Nanobody substitutions against a ribosomal subunit interface protein

The target is the ribosomal subunit interface protein from Flavobacteriales, or possibly one domain of it.

Target sequence: MNYQIQSIHFSLNKKLKFLINKKINKLLSINERINSVSVYMKIEKKSTFNNKLIEIKLNAPNFKFFAKKQANSFEKSVDLVFRALRKQILKIK

Starting nanobody sequence: DVQLVESGGGLVQAGGSLRLSCAASGFRLSFYALYWGRQAPGKGREWVSGILNVFNLTYYADSVKGRFTISRDNAKNTLYLQMNNLKPEDTALYYCARPGDGDGDRAYWGQGTQVTVSS

Computed backbone of the complex, before any changes:
């Protein structure tokens, strides 16, 4: 398993790290063949509203899952990305 | 099958040290958050320490901060708890645990290893 985490121009707080870790582990429990997780996070500088962006890519043999969402908080963006990825993973299961 | 087997407990004098091990089988440690808990005689279960797999971040109960260190060896599929400067109040059955696979599922945990700290 390979994890790649990037936060652009900000530092992740502990509460957000726990939330992301929990959501990723729930996705991994659905599909044991996932072998790579990439998380990219940034604050969009051109906006003061709805500017907390999260991108997550999951790789498995012969499959890739990807979602990009943004919201007024990273906590909300994580929830949106999680829901989108869960739907994709369940569709091919 | 998912199994967790704790070892390394024993009798130790106050101020002493022990290293607990938790051998995992049936799953890879790199896929899960893991934690140590303990249960003293006549008390409920207490969360002690945890390690996050995605961020490789460790965290501790206030009562053990600075004295205990959680670690893991993914190649050996083993979780550790280094316990230093042990106190009589650390006396408990220590167990390792992994979250269940879905909402509402029970955590997987071992039988535990007894730690007894004499004054």
């Amino acid at each position: 398993m390979n994890y790649q985490i990037q936060s652009i121009h900000f530092s992740l707080n502990k509460k957000l790290k726990f939330l992301i870790n929990k959501k990723i582990n729930k996705l991994l429990s659905i599909n044991e063949r996932i072998n790579s997780v990439s998380v990219y996070m940034k604050i969009e500088k051109k906006s003061t509203f709805n500017n907390k962006l999260i991108e997550i890519k999951l790789n498995a043999p012969n499959f890739k899952f990807f979602a990009k969402k943004q919201a007024n908080s990273f906590e909300k963006s994580v929830d949106l990305v999680f829901r989108a990825l869960r739907k994709q993973i369940l569709k091919i299961k | 099958d998912v199994q967790l087997v704790e070892s390394g407990g024993g009798l130790v004098q106050a101020g002493g040290s022990l290293r607990l091990s938790c051998a995992a089988s049936g799953f890879r440690l790199s896929f899960y958050a893991l934690y140590w808990g303990r249960q003293a005689p006549g008390k409920g279960r207490e969360w002690v320490s945890g390690i996050l797999n995605v961020f490789n971040l460790t965290y501790y109960a206030d009562s053990v901060k600075g004295r205990f260190t959680i670690s893991r060896d993914n190649a050996k599929n083993t979780l550790y708890l280094q316990m230093n400067n042990l106190k009589p109040e650390d006396t408990a059955l220590y167990y390792c645990a992994r979250p269940g696979d879905g909402d509402g599922d029970r955590a997987y945990w071992g039988q535990g290893t007894q730690v007894t700290v004499s004054s």

Every structure and binding outcome here comes from prediction, and none has been measured.

What happens when L52F puts an aromatic ring into the nanobody's CDR2 loop? Predicted binding is far weaker than for the starting design, which remains the incumbent, the best design so far. The binder's Leu52 rests against Phe18 and Asn21 on a target helix, whereas the phenylalanine candidate cannot be placed on the target with confidence. Both side chains are hydrophobic, so the difference probably lies in shape.

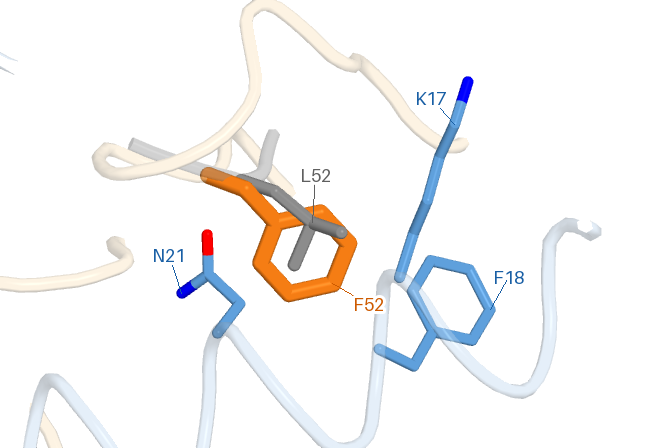
L52F beside target Lys17, Phe18 and Asn21, with the old side chain in gray, the new one in orange and target residues in blue. These views use one predicted model apiece and draw its polar contacts as dashes; only those that persist from model to model count as bonds in the text.

How does phenylalanine fare at the next CDR2 position, as N53F? It is predicted to be severely damaging. In the incumbent, Asn53 forms hydrogen bonds with the target's Tyr3, on a strand, and with its Asn21 and Asn25, on the helix. The candidate has no dependable binding pose. A phenyl ring cannot make the hydrogen bonds of an amide, and their loss is a likely cause.

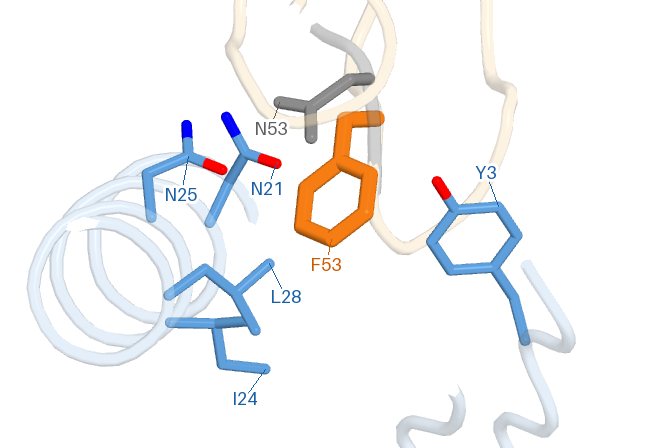
N53F with target Tyr3, Asn21, Ile24, Asn25 and Leu28.

What does F55L do by trading a CDR2 ring for a branched aliphatic side chain? It makes predicted binding much weaker. The binder's Phe55 nestles among target Ile5, Leu12, Lys17, Ile20 and Asn21, where strand, loop and helix form a largely hydrophobic patch. With leucine, no convincing complex emerges. Leucine is also nonpolar, but it may lack the reach and broad face needed to fill this space.

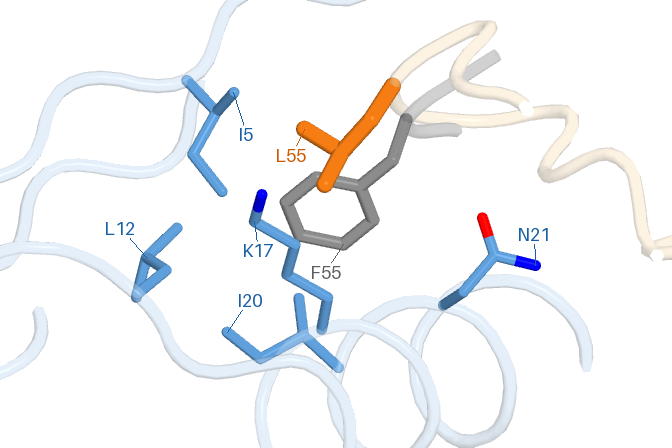
F55L among target Ile5, Leu12, Lys17, Ile20 and Asn21.

What follows when L52G removes a CDR2 side chain altogether? The substitution is predicted to be highly damaging. Glycine has nothing to replace the leucine's contact with target Phe18 and Asn21, and the nanobody's placement becomes uncertain. It may also loosen the loop. Taken with L52F, this suggests that the position needs filling, and by a side chain of a particular size.

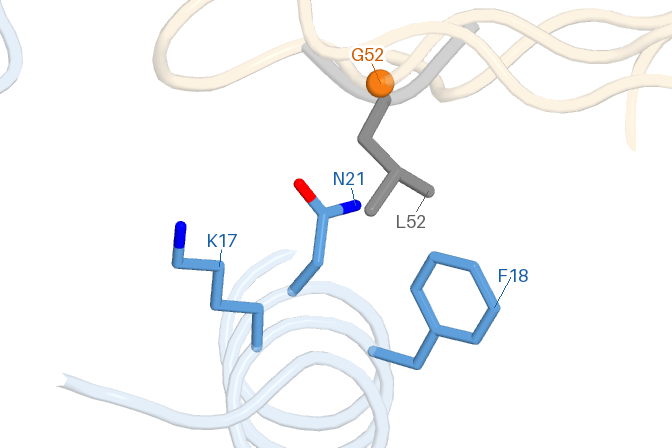
L52G laid onto the incumbent's pose, beside target Lys17, Phe18 and Asn21.

How does N53D, which turns a CDR2 amide into a carboxylate, compare with the incumbent? Its predicted binding is far weaker. Where asparagine bonds to target Tyr3, Asn21 and Asn25, aspartate yields no reliable arrangement. The two are almost the same shape, but charged aspartate can only accept hydrogen bonds through its side chain and is costly to bury. The site appears to want a neutral group that both donates and accepts.

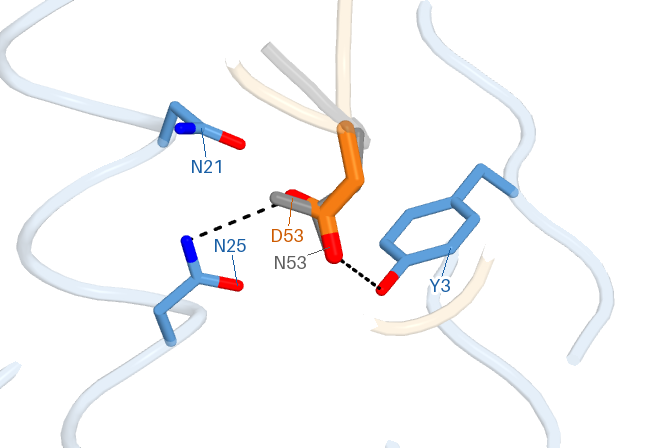
N53D with target Tyr3, Asn21 and Asn25.

What is the effect of glycine in place of the CDR2 phenylalanine, F55G? Predicted binding is much weaker. The ring that lies against target Ile5, Leu12, Lys17, Ile20 and Asn21 is gone, and the candidate finds no settled position on the target. As with leucine here, the simplest reading is that the hydrophobic patch is left without adequate cover.

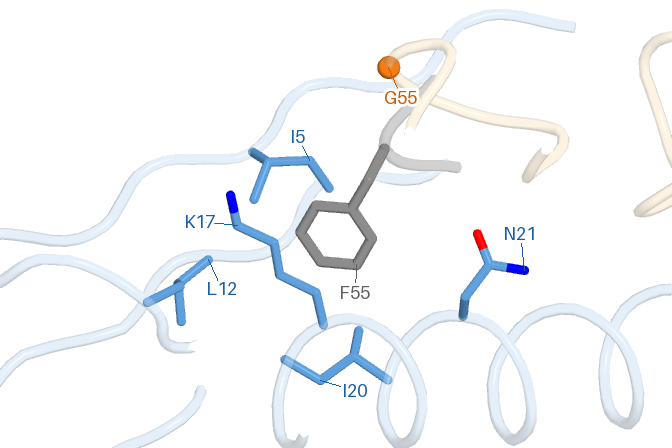
F55G superimposed on the incumbent's pose, with target Ile5, Leu12, Lys17, Ile20 and Asn21.

V54L lengthens a CDR2 side chain by one carbon; how does this candidate fare? The substitution is predicted to be severely damaging. The binder's Val54 fits against target Tyr3, Asn21 and Ile24, while its backbone forms a hydrogen bond with that same Asn21. No trustworthy pose is found with leucine. A longer side chain in a snug space could push the loop outward, disturbing the packing and the backbone bond together.

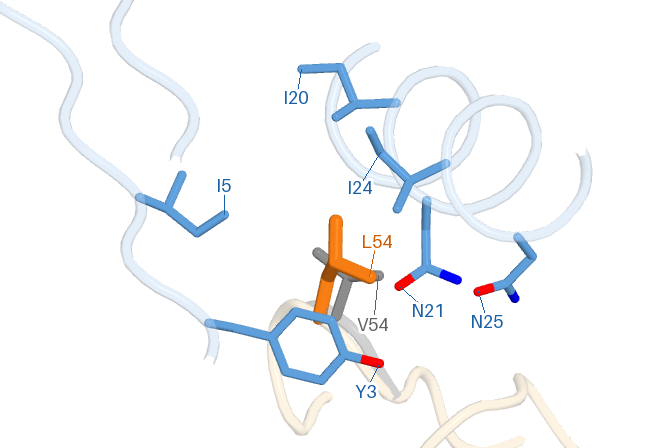
V54L among target Tyr3, Ile5, Ile20, Asn21, Ile24 and Asn25.

And what of an aromatic residue at the same position, V54F? Predicted binding is again far weaker. Valine's close fit with target Tyr3, Asn21 and Ile24 gives way to a complex too uncertain to interpret. Leucine and phenylalanine both keep the hydrophobic character while adding bulk, which points to limited room between the target's strand and helix.

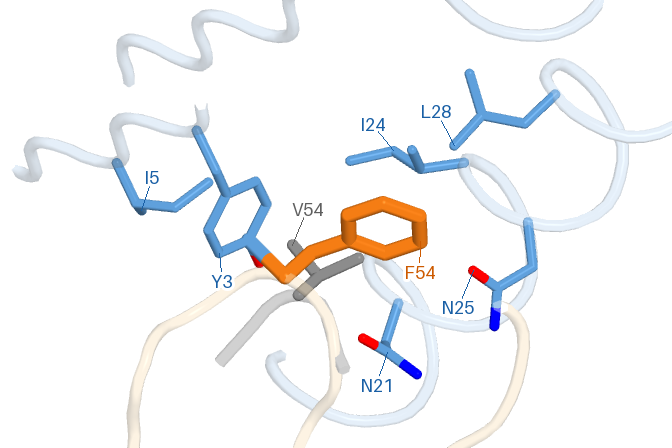
V54F among target Tyr3, Ile5, Asn21, Ile24, Asn25 and Leu28.

What comes of Y59W, which enlarges an aromatic residue at the far end of CDR2? It is predicted to be tolerated, with essentially no change, so the incumbent keeps tyrosine. The binder's Tyr59 leans on target Phe18, and tryptophan does the same. Either ring seems able to supply this contact, and the larger one brings no evident benefit.

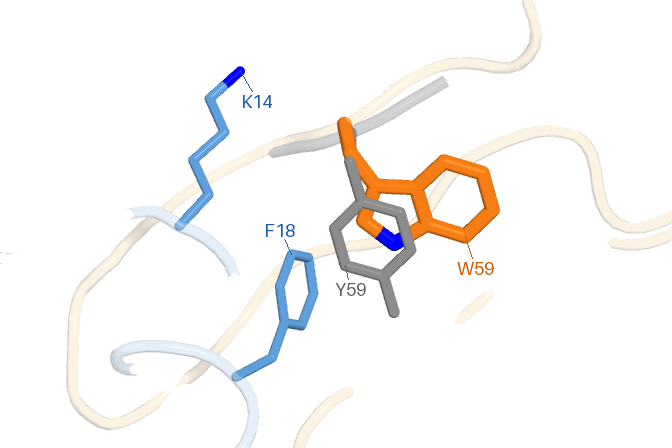
Y59W beside target Lys14 and Phe18.

How does the nanobody respond to a positive charge in CDR2, introduced by L57R? Its predicted binding becomes much weaker. The binder's Leu57 only grazes target Lys14 and Lys17, yet with arginine there the nanobody has no clear docking position. Repulsion from those lysines is a plausible reason, as is arginine's length. A position that makes little contact can still be sensitive to what occupies it.

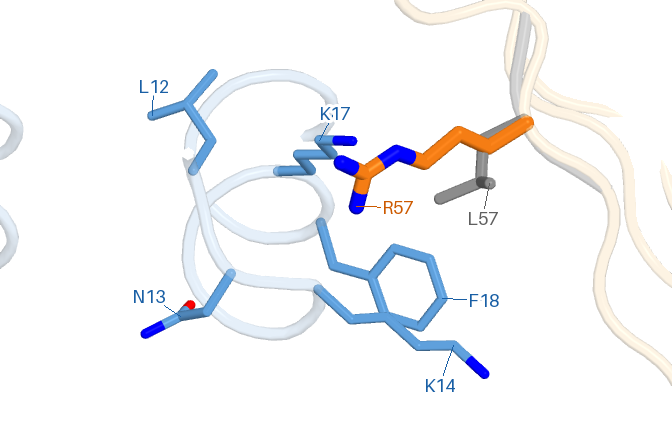
L57R laid onto the incumbent's pose, with target Leu12, Asn13, Lys14, Lys17 and Phe18.

What if that position takes threonine, as L57T? This is predicted to be advantageous, and the candidate becomes the incumbent. Leucine brushes target Lys14 and Lys17, while threonine keeps only a faint contact with Lys17, so the contacts do not explain the gain. A small, neutral, polar side chain may simply sit more comfortably beside the lysines than either leucine or arginine.

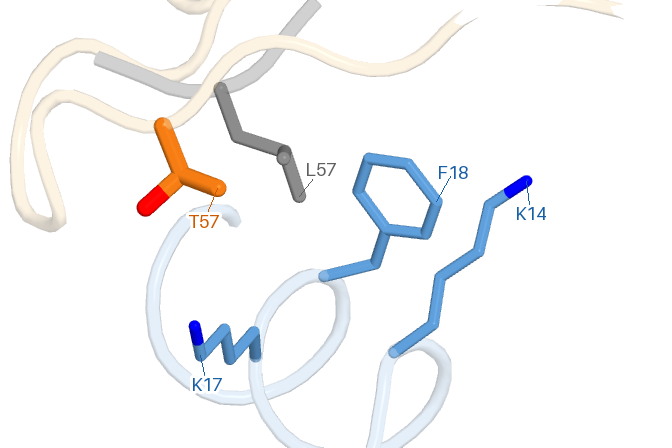
L57T beside target Lys14, Lys17 and Phe18.

With Thr57 carried forward, what does the acidic CDR2 substitution F55D do? It is predicted to be highly damaging. In this incumbent, Phe55 contacts target Met41 as well as Ile5, Leu12, Lys17, Ile20 and Asn21. The aspartate candidate gives no credible complex. Although a target lysine is close by, any attraction to it probably cannot repay the cost of losing the ring and putting a charge among hydrophobic side chains.

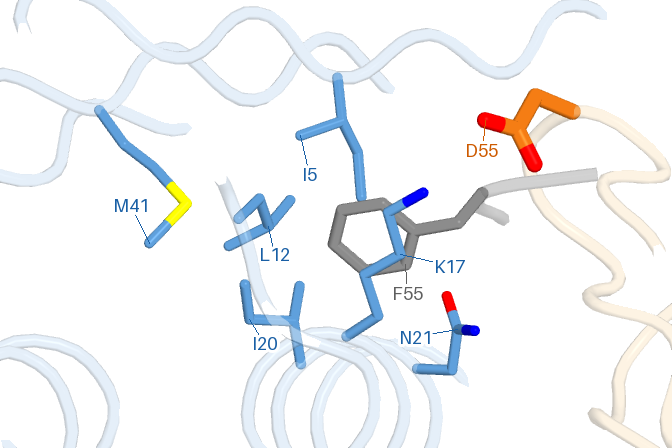
F55D among target Ile5, Leu12, Lys17, Ile20, Asn21 and Met41.

In CDR1, how does S30R, a long cationic side chain in place of a small polar one, turn out? Predicted binding is about the same, and serine stays. The binder's Ser30 uses its backbone to form a hydrogen bond with target Tyr3. Arginine shows only glancing contact with target Met1 and Tyr3, without that bond. The even result suggests that neither the serine side chain nor this particular bond is decisive.

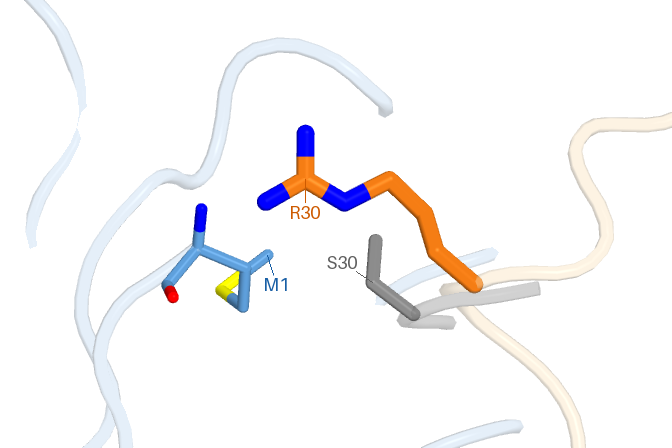
S30R near target Met1.

What is the outcome of L52T, which places a short, branched, polar residue in CDR2? Predicted binding is far weaker. The incumbent's Leu52 lies along target Lys17, Phe18 and Asn21, and with threonine the binding mode is no longer well defined. Threonine probably offers too little nonpolar surface and reach. Since phenylalanine and glycine also do poorly, leucine's size and shape appear well matched to this face of the helix.

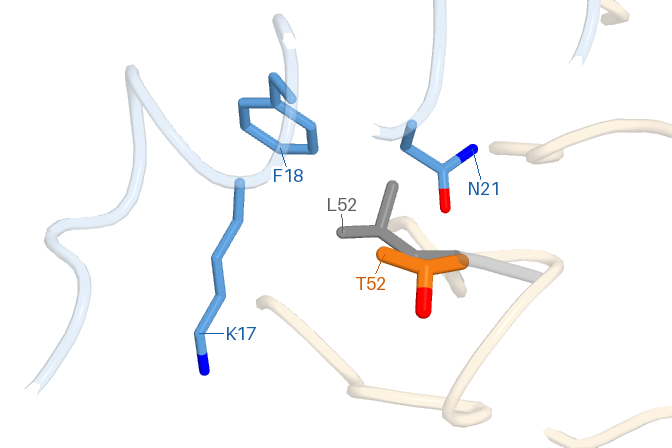
L52T overlaid on the incumbent's pose, beside target Lys17, Phe18 and Asn21.

What does Y32H, an exchange of one ring for another in CDR1, do to the design? It makes predicted binding stronger, and His32 joins Thr57 in the incumbent. Tyrosine and histidine each make only marginal contact with target Asn25, leaving the improvement without a visible cause at the interface. The smaller ring might help the loop settle, but that is conjecture.

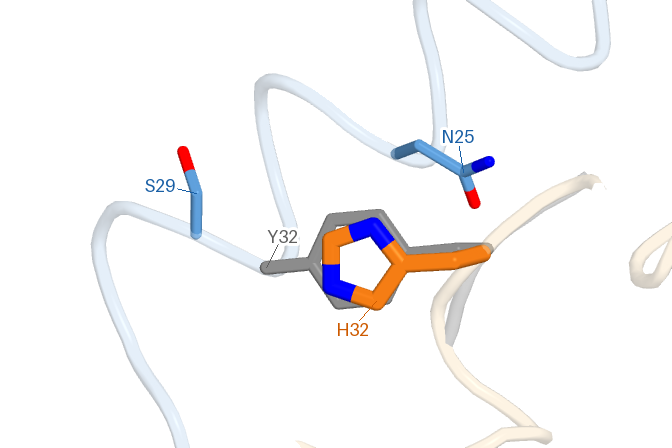
Y32H beside target Asn25 and Ser29.

How does A33I, which enlarges the neighboring CDR1 side chain, compare? It is predicted to be advantageous and is carried forward, giving an incumbent with Y32H+A33I+L57T. The binder's Ala33 scarcely reaches target Asn21 and Asn25, whereas isoleucine presses against target Phe18, Asn21 and Lys22. The added hydrocarbon likely fills space along the helix, where an aromatic ring and the aliphatic stem of a lysine both offer nonpolar surface.

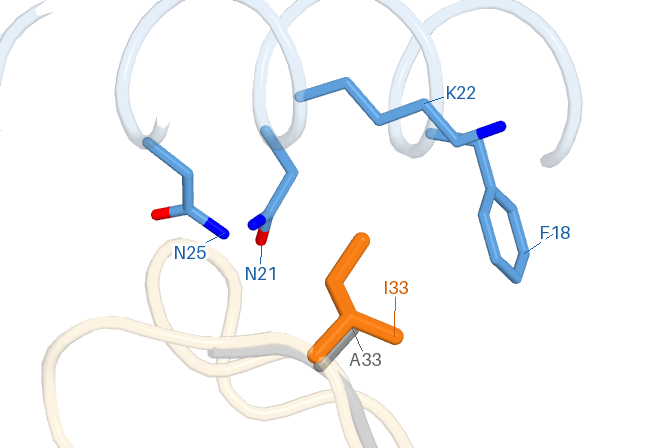
A33I with target Phe18, Asn21, Lys22 and Asn25.

What happens when F55H gives CDR2 an imidazole ring in place of a phenyl ring? Predicted binding is much weaker. The incumbent's Phe55 sits among target Ile5, Leu12, Lys17, Ile20, Asn21 and Met41, and its backbone bonds to that Asn21. The histidine candidate cannot be positioned reliably. Histidine is aromatic but smaller and more polar, so the substitutions here together imply that the patch needs both the size and the hydrophobicity of phenylalanine.

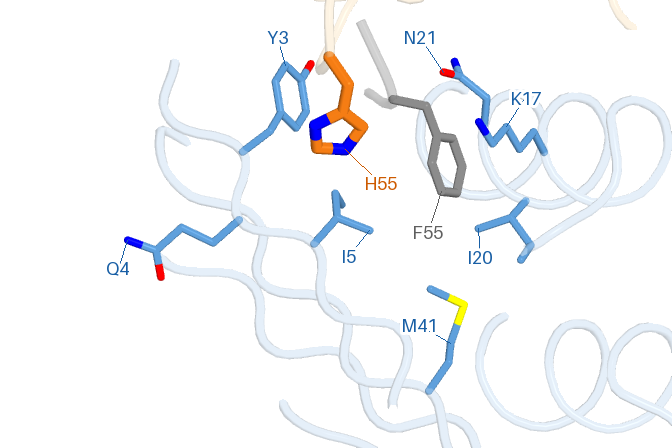
F55H laid onto the incumbent's pose, with target Tyr3, Gln4, Ile5, Lys17, Ile20, Asn21 and Met41.

How does a negative charge in CDR1 fare, in the form of F31E? The substitution is predicted to be severely damaging. The incumbent's Phe31 lies against target Met1, at the start of the chain, and Leu28, on the helix. With glutamate, no persuasive pose remains. Both target side chains are nonpolar, so a carboxylate is presumably a poor partner for them.

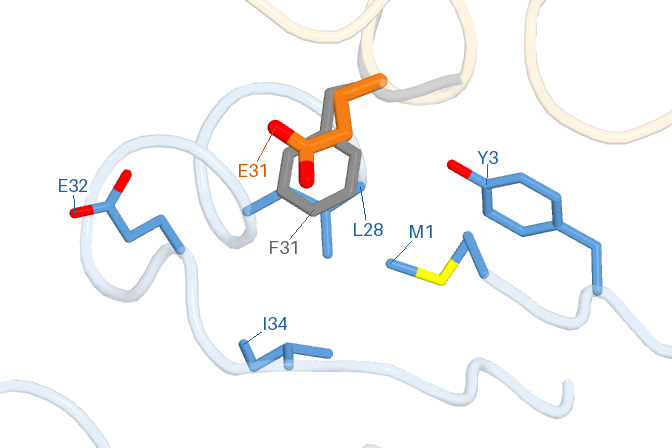
F31E superimposed on the incumbent's pose, with target Met1, Tyr3, Leu28, Glu32 and Ile34.

What about adding a hydroxyl to the same ring, through F31Y? This is predicted to be tolerated, finishing about level with the incumbent, which retains phenylalanine. Tyrosine preserves the packing against target Met1 and Leu28 and adds a hydrogen bond to the backbone of target Ile34. That bond may only repay the cost of taking the hydroxyl out of water. The ring seems to be what matters.

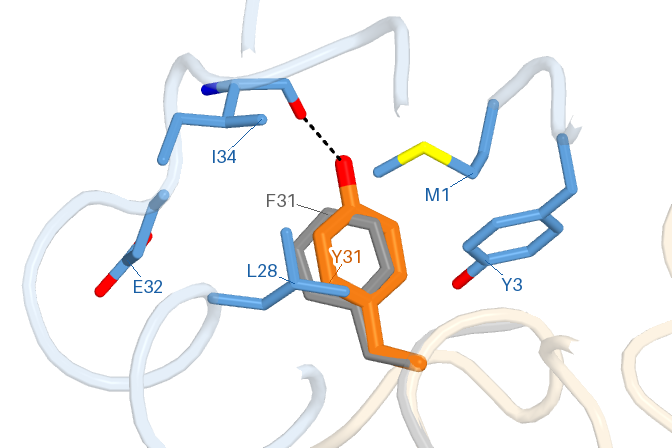
F31Y with target Met1, Tyr3, Leu28, Glu32 and Ile34.

The best design overall carries Y32H+A33I+L57T. Its predicted binding is far stronger than that of the starting nanobody, and its interface is modelled with confidence.

Final nanobody sequence: DVQLVESGGGLVQAGGSLRLSCAASGFRLSFHILYWGRQAPGKGREWVSGILNVFNTTYYADSVKGRFTISRDNAKNTLYLQMNNLKPEDTALYYCARPGDGDGDRAYWGQGTQVTVSS

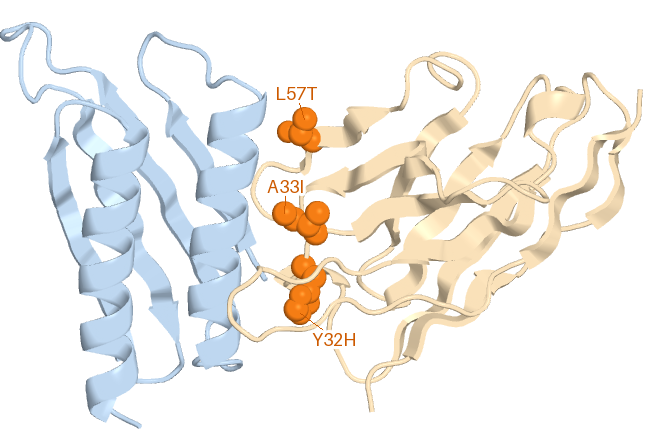
The whole final complex, with the target in pale blue, the binder in pale orange and the side chains that differ from the start as orange spheres.

Against this target, the predictions favor a binder whose CDR2 fits closely against the helix around target Asn21 and the strand bearing Tyr3 and Ile5. Binder positions 52 to 55 carry that interface. They call for a medium aliphatic leucine at 52, a neutral hydrogen-bonding amide at 53, a compact valine at 54 and a large hydrophobic ring at 55. Even conservative substitutions such as N53D, V54L and F55L are predicted to be highly damaging.

Around that core, the predictions favor phenylalanine or tyrosine at binder position 31 to cover target Met1 and Leu28, isoleucine at 33 to reach the helix, and tyrosine or tryptophan at 59 against target Phe18. Histidine at 32 and threonine at 57 are also preferred, though they make little contact, and position 30 accepts serine or arginine. In the final model, the binder's CDR3 meets target Lys26, with Asp101 resting against it and Asp103 forming a salt bridge, but no candidate tests their contribution.

By these predictions, the things to avoid in the binder are extra bulk at 52 or 54, smaller side chains at 52 or 55, loss of the amide at 53, acidic residues at the hydrophobic contacts of 31 and 55, and a long positive side chain at 57, next to the target's Lys14 and Lys17.